The target was endosialidase.

Target sequence: MKLEKLISAAKGLLNFGDCESVEKQKQEGFELDGNIYNIKSHKEITRLEKNSYLLYESVPGTVVTDFCVGASEVTFTVNGVEPVQVTLGLEPDAEYRLLINSTQVGKVNANHSGKISFSLSFDAGAQKIKMEKK

Starting nanobody, numbered sequentially along the chain: EVQLVESGGGLVQPGGSLRLSCAASGFTSPLLFAAWFRQAPGKEREFVAESIWRSDTDYGASVVGRFTMSRDDSKNTVYLQMNSLRAEDTAVYYCAATKMTTITGTYNYWGQGTLVTVSS

Computed backbone of the complex, before any changes:
Amino acid sequence: MKLEKLISAAKGLLNFGDCESVEKQKQEGFELDGNIYNIKSHKEITRLEKNSYLLYESVPGTVVTDFCVGASEVTFTVNGVEPVQVTLGLEPDAEYRLLINSTQVGKVNANHSGKISFSLSFDAGAQKIKMEKK
Amino acid sequence: EVQLVESGGGLVQPGGSLRLSCAASGFTSPLLFAAWFRQAPGKEREFVAESIWRSDTDYGASVVGRFTMSRDDSKNTVYLQMNSLRAEDTAVYYCAATKMTTITGTYNYWGQGTLVTVSS
């Protein structure tokens, strides 16, 4: 699966990814609300950077829609083929609550580099994610 | 039993290079996060580098451009190539790791460290 554009914005929300291409698809310098985004995506990885910092990554690749970074939460819809490990770039050492399809699945502190990682499968289709700062 | 064992530390002159290794044993899957930290006497532990499985490496500001981290997932081993070493790089270097799991952010495993001394 892949989006018509590798990265786009609608109503201030980001949409990105191509998890079917064998060759890496890249786009740099995508601007939204004063921030610069770089994306690389294909069957093996989807990685979005905001201002040169990791914001979203999945291994293997995914397609992400309605990606929103709010003041205290990150929300998005993600779909893919294989089970994936998702890593988010968040606030270092801060505590977060992960919800998958509105169900709380755990609390965890971001590590010293600001990362939290979690696994997903797509047996039930696209997954809705909320990562809330506590 | 799960273990991380660092090696490769030693005495080196300023401007020199060393390569550290961290061998991970007892894991049934590749490491999700693998990281290097260091602690100099009397100082707080400092982040050096972190590698995410099948992804890029992040570096601490004090070492970017001089240190390169790499992984060999087939051997569950991570490396830290340290170039252009300075006296301020003198520290005990620790390997840390997170195994593949449902949700995580913290390092579950730490090695005992390997000493690097940079002096003229």
């Amino acid at each position: 699966m892949k989006l018509e554009k590798l990265i786009s914005a609608a109503k201030g929300l980001l949409n990105f990814g191509d998890c079917e291409s064998v060759e890496k698809q890249k786009q740099e310098g995508f601007e939204l609300d004063g921030n610069i985004y770089n994306i690389k995506s294909h069957k093996e990885i989807t990685r979005l950077e905001k201002n040169s910092y990791l914001l979203y990554e999945s291994v293997p690749g995914t397609v992400v829609t309605d990606f929103c970074v709010g003041a205290s939460e990150v929300t998005f819809t993600v779909n893919g083929v294989e089970p994936v490990q998702v890593t988010l770039g968040l606030e270092p050492d801060a505590e977060y609550r992960l919800l998958i399809n509105s169900t709380q699945v755990g609390k965890v502190n971001a590590n010293h580099s600001g990362k939290i990682s979690f696994s997903l499968s797509f047996d039930a289709g696209a997954q809705k994610i909320k990562m809330e700062k506590k | 039993e799960v273990q991380l064992v660092e090696s490769g530390g030693g005495l080196v002159q300023p401007g020199g290079s060393l390569r550290l290794s961290c061998a991970a044993s007892g894991f049934t899957s590749p490491l999700l996060f693998a990281a290097w930290f260091r602690q100099a006497p009397g100082k707080e532990r400092e982040f050096v580098a972190e590698s995410i499985w099948r992804s890029d490496t992040d570096y601490g500001a004090s070492v970017v451009g001089r240190f390169t981290m790499s992984r060999d997932d087939s051997k569950n081993t991570v490396y830290l190539q340290m170039n252009s070493l300075r006296a301020e790089d003198t520290a005990v270097y620790y390997c840390a790791a997170t195994k593949m799991t449902t949700i995580t952010g913290t390092y579950n495993y730490w090695g005992q460290g390997t000493l690097v001394t940079v002096s003229s």

All structures and binding outcomes below were predicted by computation, and none was measured.

## Round 1: F33Q

F33Q replaced an aromatic side chain in the binder's CDR1 with a polar amide. The starting design had no reliable pose, so Phe33 had no assignable contacts. Predicted binding was weaker, and the parent was kept. The variant could not be placed reliably either, leaving the cause unknown.

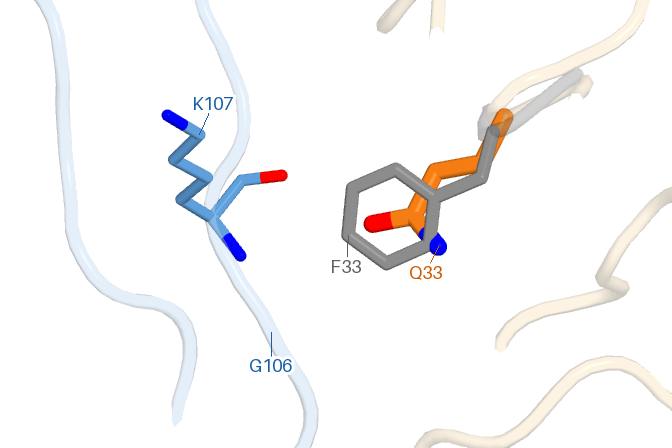
F33Q near target Gly106 and Lys107, with the parent overlaid on the variant's pose, the old side chain gray, the new one orange and target residues blue. Each close-up shows one of several predicted models, with close polar atoms joined by dashes; only those that persist from model to model count as bonds in the text.

## Round 2: G105L

G105L added a bulky side chain at a CDR3 glycine whose partners were unknown. Predicted affinity decreased, and the substitution was dropped. No dependable pose emerged to show whether added bulk or lost flexibility mattered.

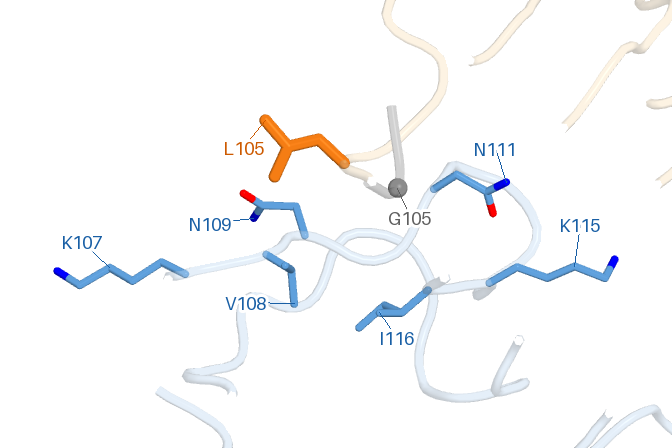
G105L with target Val108, Asn109, Asn111 and their neighbors.

## Round 3: S55Q and T102L

S55Q lengthened a polar side chain in CDR2, while T102L made CDR3 more hydrophobic. Neither old residue had established contacts. Together they had a negative predicted effect and were discarded. The pose stayed uncertain, and their contributions could not be separated.

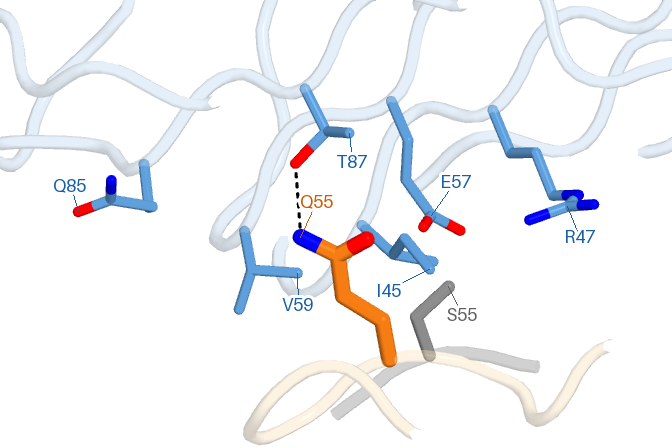
S55Q among target residues including Ile45, Arg47, Glu57 and Val59.

## Round 4: F33V

F33V exchanged the CDR1 phenylalanine, still without known partners, for a smaller hydrophobic residue. Predicted binding weakened, so Phe33 stayed. Although there was no trustworthy pose, the losses with both glutamine and valine suggested that the ring's size or shape was useful.

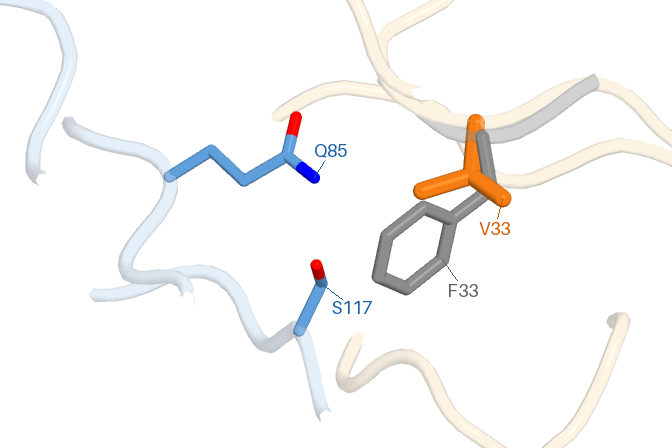
F33V near target Gln85 and Ser117, with the parent overlaid on the variant's pose.

## Round 5: T106S

T106S removed a methyl group from a CDR3 threonine with no defined contacts, preserving its hydroxyl. Predicted affinity was essentially unchanged. The binder's placement remained unresolved, and the parent was retained.

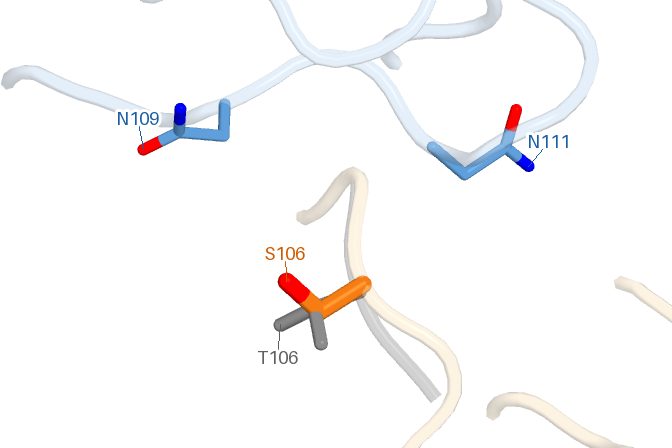
T106S beside target Asn109 and Asn111.

## Round 6: T101N and T102W

T101N and T102W replaced adjacent CDR3 threonines, neither with known contacts, with an amide and a large aromatic ring. Predicted affinity increased, and this variant became the parent.

The binder now had a credible pose. Its Asn101 made a hydrogen bond involving backbone with target Gln85, and its Trp102 bonded backbone to backbone with target Ser119, in a strand. Replacing the β-branched threonines may have helped the loop lie against that strand, but neither substitution could be credited alone.

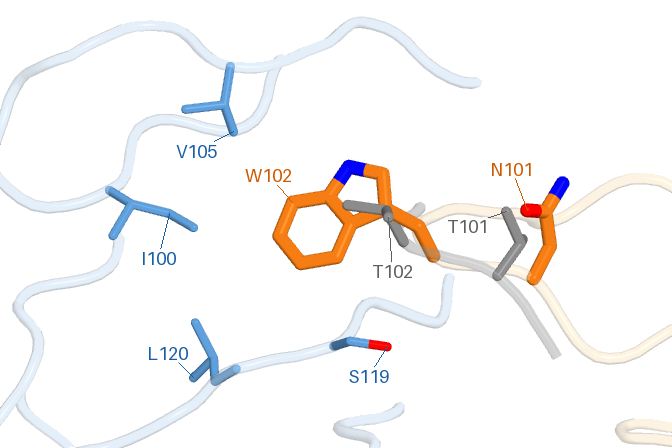
T101N and T102W with target Ile100, Val105, Ser119 and Leu120.

## Round 7: Y107M

Y107M put methionine in place of CDR3 Tyr107, which had hydrogen-bonded to target Asn111 and Ser113 and rested against Asn111 and His112. Predicted binding was much weaker, and the parent stood. The variant lost its defined pose. Methionine is hydrophobic but has neither a flat ring nor a hydroxyl, a combination that probably suited this polar patch.

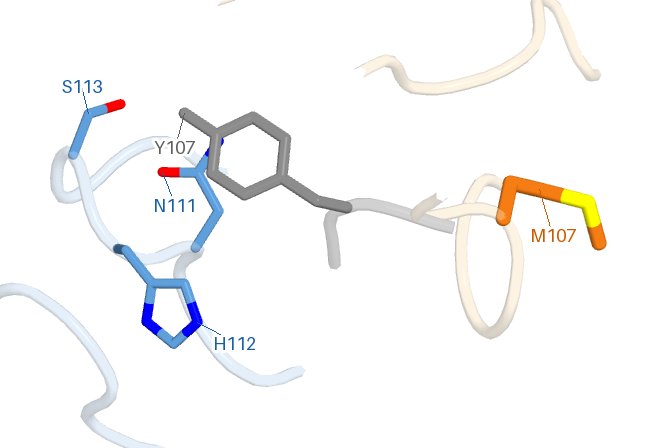
Y107M overlaid on the parent's pose, with target Asn111, His112 and Ser113.

## Round 8: I52L and G105L

I52L altered a CDR2 residue that lay against target Lys115, and G105L replaced the CDR3 glycine whose backbone hydrogen-bonded to target Asn111. The predicted effect was strongly negative, and neither was kept. The complex could no longer be modelled with confidence. Leucine at binder position 105 may have crowded a close backbone approach, consistent with round 2, although I52L could also have contributed.

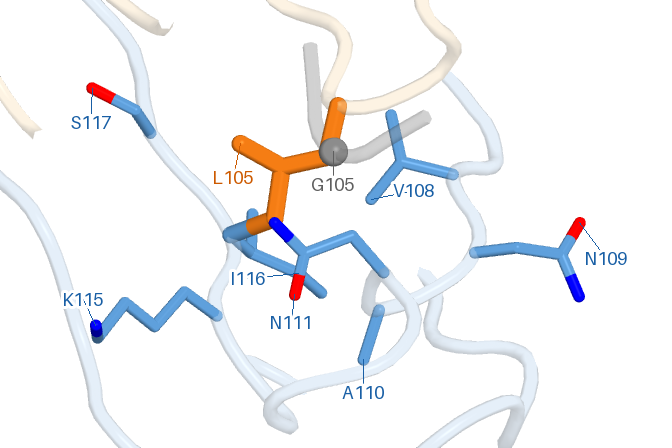
G105L among target residues including Asn109, Asn111, Lys115 and Ser117.

## Round 9: Y107G

Y107G removed the CDR3 side chain that had engaged target Asn111, His112 and Ser113. Predicted affinity decreased sharply, so the tyrosine stayed. No reliable pose remained. As with methionine, losing the ring and hydroxyl was the likely cause, and glycine may also have loosened the loop.

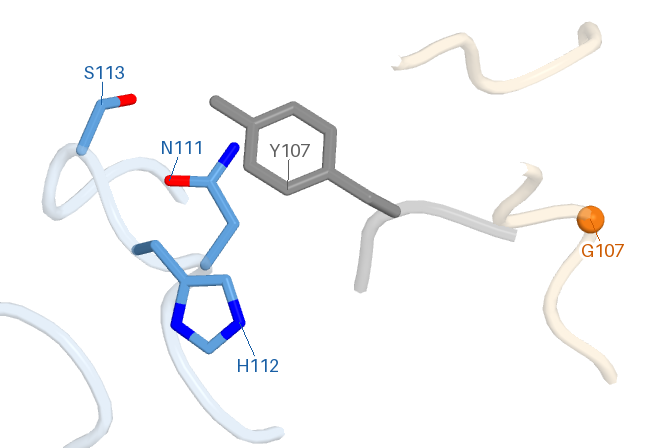
Y107G overlaid on the parent's pose, beside target Asn111, His112 and Ser113.

## Round 10: S55Y

S55Y introduced a large ring at CDR2 Ser55, which had hydrogen-bonded to target Arg47 and Glu57. The variant had far weaker predicted binding and was set aside. Its placement was uncertain. Tyrosine carries its hydroxyl much farther from the backbone than serine does, and the ring probably did not fit.

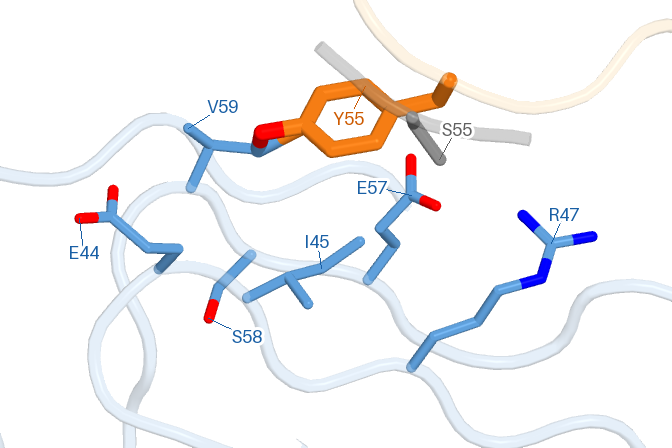
S55Y with target Ile45, Arg47, Glu57, Val59 and nearby residues.

## Round 11: I103L

I103L moved the side-chain branch point of CDR3 Ile103, which had nestled against target Leu98, Val108 and Phe118. Predicted affinity increased greatly, and the substitution was carried forward.

Binder Leu103 kept the contact with target Val108 and met Gly106 in place of Leu98 and Phe118. These contacts alone did not explain so large a gain. Leucine branches farther from the backbone, which may have let the loop settle more comfortably against the target strand.

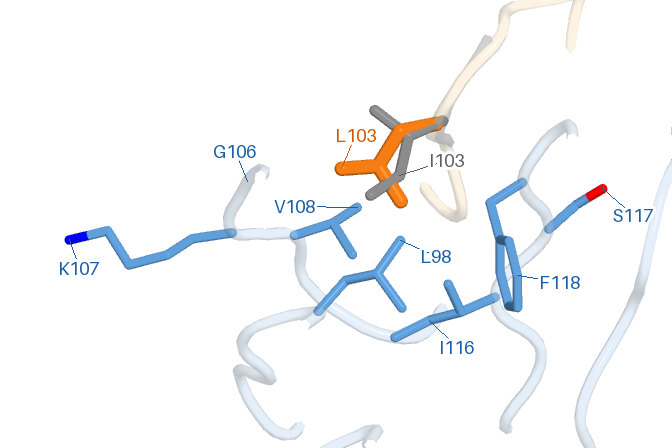
I103L among target residues including Leu98, Gly106, Val108 and Phe118.

## Round 12: M100N

M100N placed a shorter, polar side chain at CDR3 Met100, which had only grazed target Gln85. The predicted effect was large and negative, and the parent was kept. The pose became unreliable, which so slight a contact could hardly explain. Methionine may instead have supported the shape of the binder's own loop.

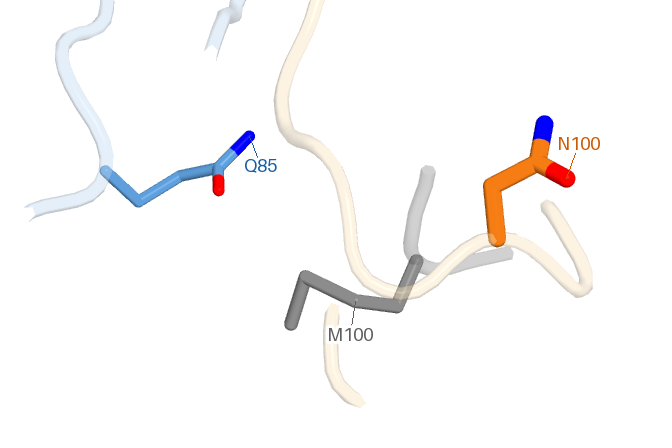
M100N overlaid on the parent's pose, near target Gln85.

## Round 13: W102V and L103I

W102V shrank one CDR3 residue, and L103I restored isoleucine at the next. Binder Trp102 had leaned on target Val105 and paired with the backbone of Ser119, while binder Leu103 had touched target Gly106 and Val108. Predicted binding became much weaker, and both substitutions were dropped. The variant had no clear pose. Given round 11, the return to isoleucine probably contributed, so the separate cost of losing tryptophan remained unknown.

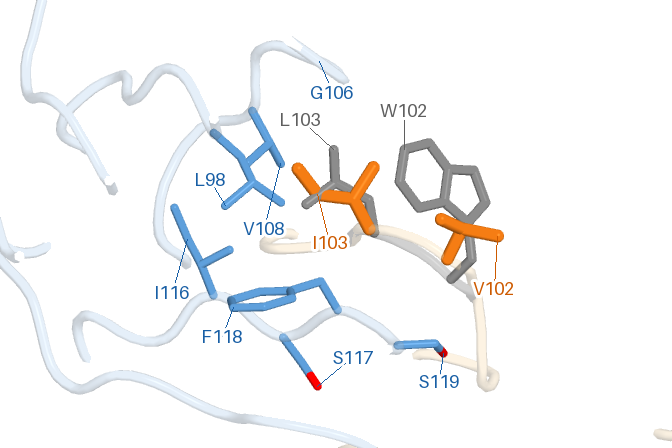
W102V and L103I with target residues including Gly106, Val108, Phe118 and Ser119.

## Round 14: S55G

S55G removed the side chain of CDR2 Ser55, which in this parent hydrogen-bonded to target Glu57. The predicted effect was positive, making this variant the parent.

Binder Gly55 only brushed target Ile45, Glu57 and Val59, but its neighbors gained contacts. Binder Ile52 met target Thr87, and binder Asp56 lay against target Arg47 and formed a backbone-mediated hydrogen bond with Glu57. Glycine's small size and flexibility probably let CDR2 seat more closely. That reading fitted the loss with tyrosine and, less directly, the paired substitution containing glutamine.

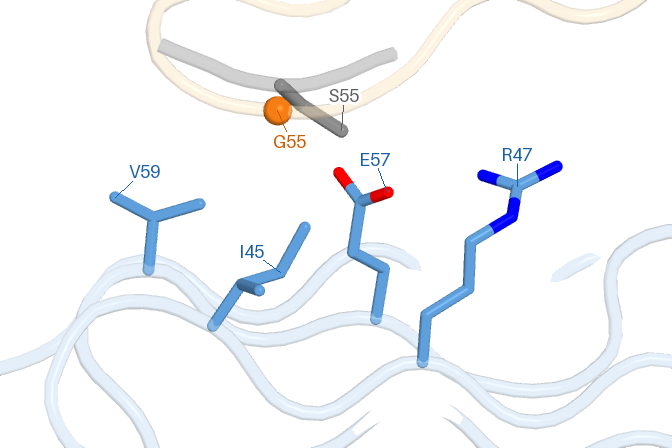
S55G beside target Ile45, Arg47, Glu57 and Val59.

## Round 15: R54F

R54F swapped the charged CDR2 Arg54, which rested on target Val59, for an aromatic residue. Predicted affinity decreased steeply, and arginine was retained.

Binder Phe54 still touched target Val59. Binder Asp56 even gained a salt bridge with target Arg47, and binder Thr106 a backbone-to-backbone hydrogen bond with target Asn109. The contacts therefore did not account for the loss, a reminder that extra interactions need not improve a prediction.

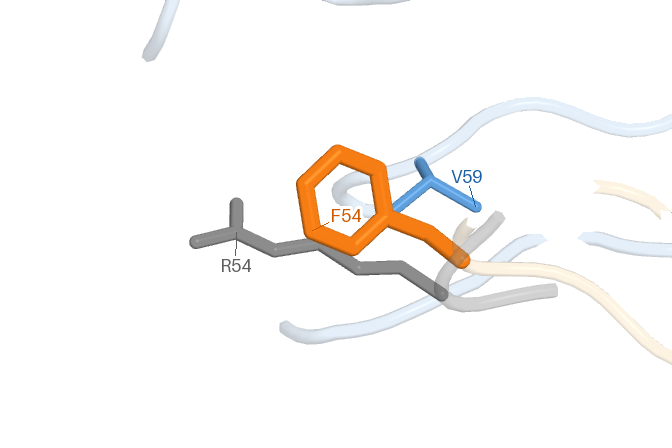
R54F next to target Val59.

## Round 16: Y107D

Y107D put a short acidic side chain at CDR3 Tyr107, which still hydrogen-bonded to target Asn111 and Ser113 and lay against Asn111 and His112. Predicted binding was far weaker, and the parent was unchanged.

Binder Asp107 made no persistent target contact. Backbone hydrogen bonds were also lost between binder Asn101 and target Gln85, and between binder Gly105 and target Asn111. This suggested that tyrosine helped hold the wider CDR3 loop in place.

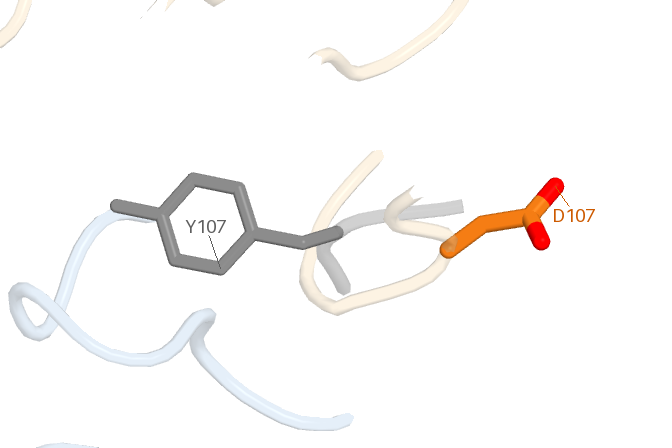
Y107D with the parent overlaid on the variant's pose and no target residue near enough to draw.

## The resulting design

The best design came from round 14 and carried S55G, T101N, T102W and I103L. Its predicted binding was far stronger than that of the starting nanobody, and its interface was modelled with confidence.

Final sequence: EVQLVESGGGLVQPGGSLRLSCAASGFTSPLLFAAWFRQAPGKEREFVAESIWRGDTDYGASVVGRFTMSRDDSKNTVYLQMNSLRAEDTAVYYCAATKMNWLTGTYNYWGQGTLVTVSS

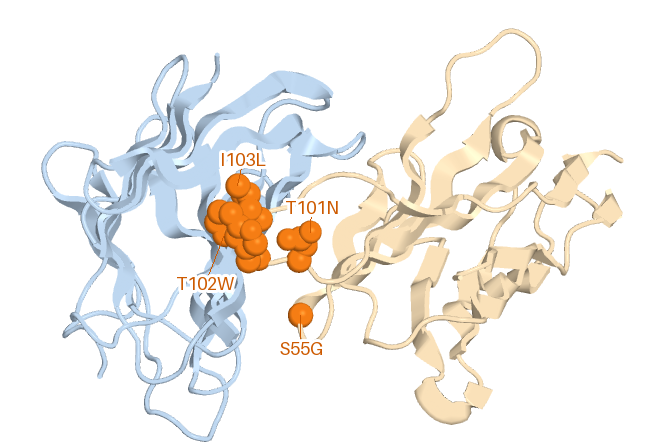
The whole final complex, with the target pale blue, the binder pale orange and side chains that differ from the start as orange spheres.

## What the predictions favored

The predictions favored a CDR3 that bonded to target strands through its backbone, with binder Trp102, Thr104 and Gly105 meeting target Ser119, Ser117 and Asn111, respectively. The clearest side-chain preferences were leucine over isoleucine at binder position 103 and tyrosine at 107, facing target Asn111 to Ser113. Binder Asn101 and Trp102 were supported as a pair.

In CDR2, the predictions favored glycine at 55 and arginine over phenylalanine at 54. Acidic residues complemented the target's basic ones, with modelled salt bridges from binder Glu50 to target Lys115, binder Asp56 to target Lys40, and binder Asp58 to target Arg47 and Lys115. The binder's framework also contributed: Phe37, Arg45 and Trp110 met target His112, and framework Phe47 met target Ser113. These acidic and framework positions were never varied. CDR1 Phe33 covered target Thr87, Lys115 and Ser117, though it was tested only before a reliable pose existed.

The changes to avoid for predicted affinity were bulk at binder position 55 or 105, loss of the ring at 33 or 107, and M100N or R54F, both costly despite the modest target contacts of the residues they replaced.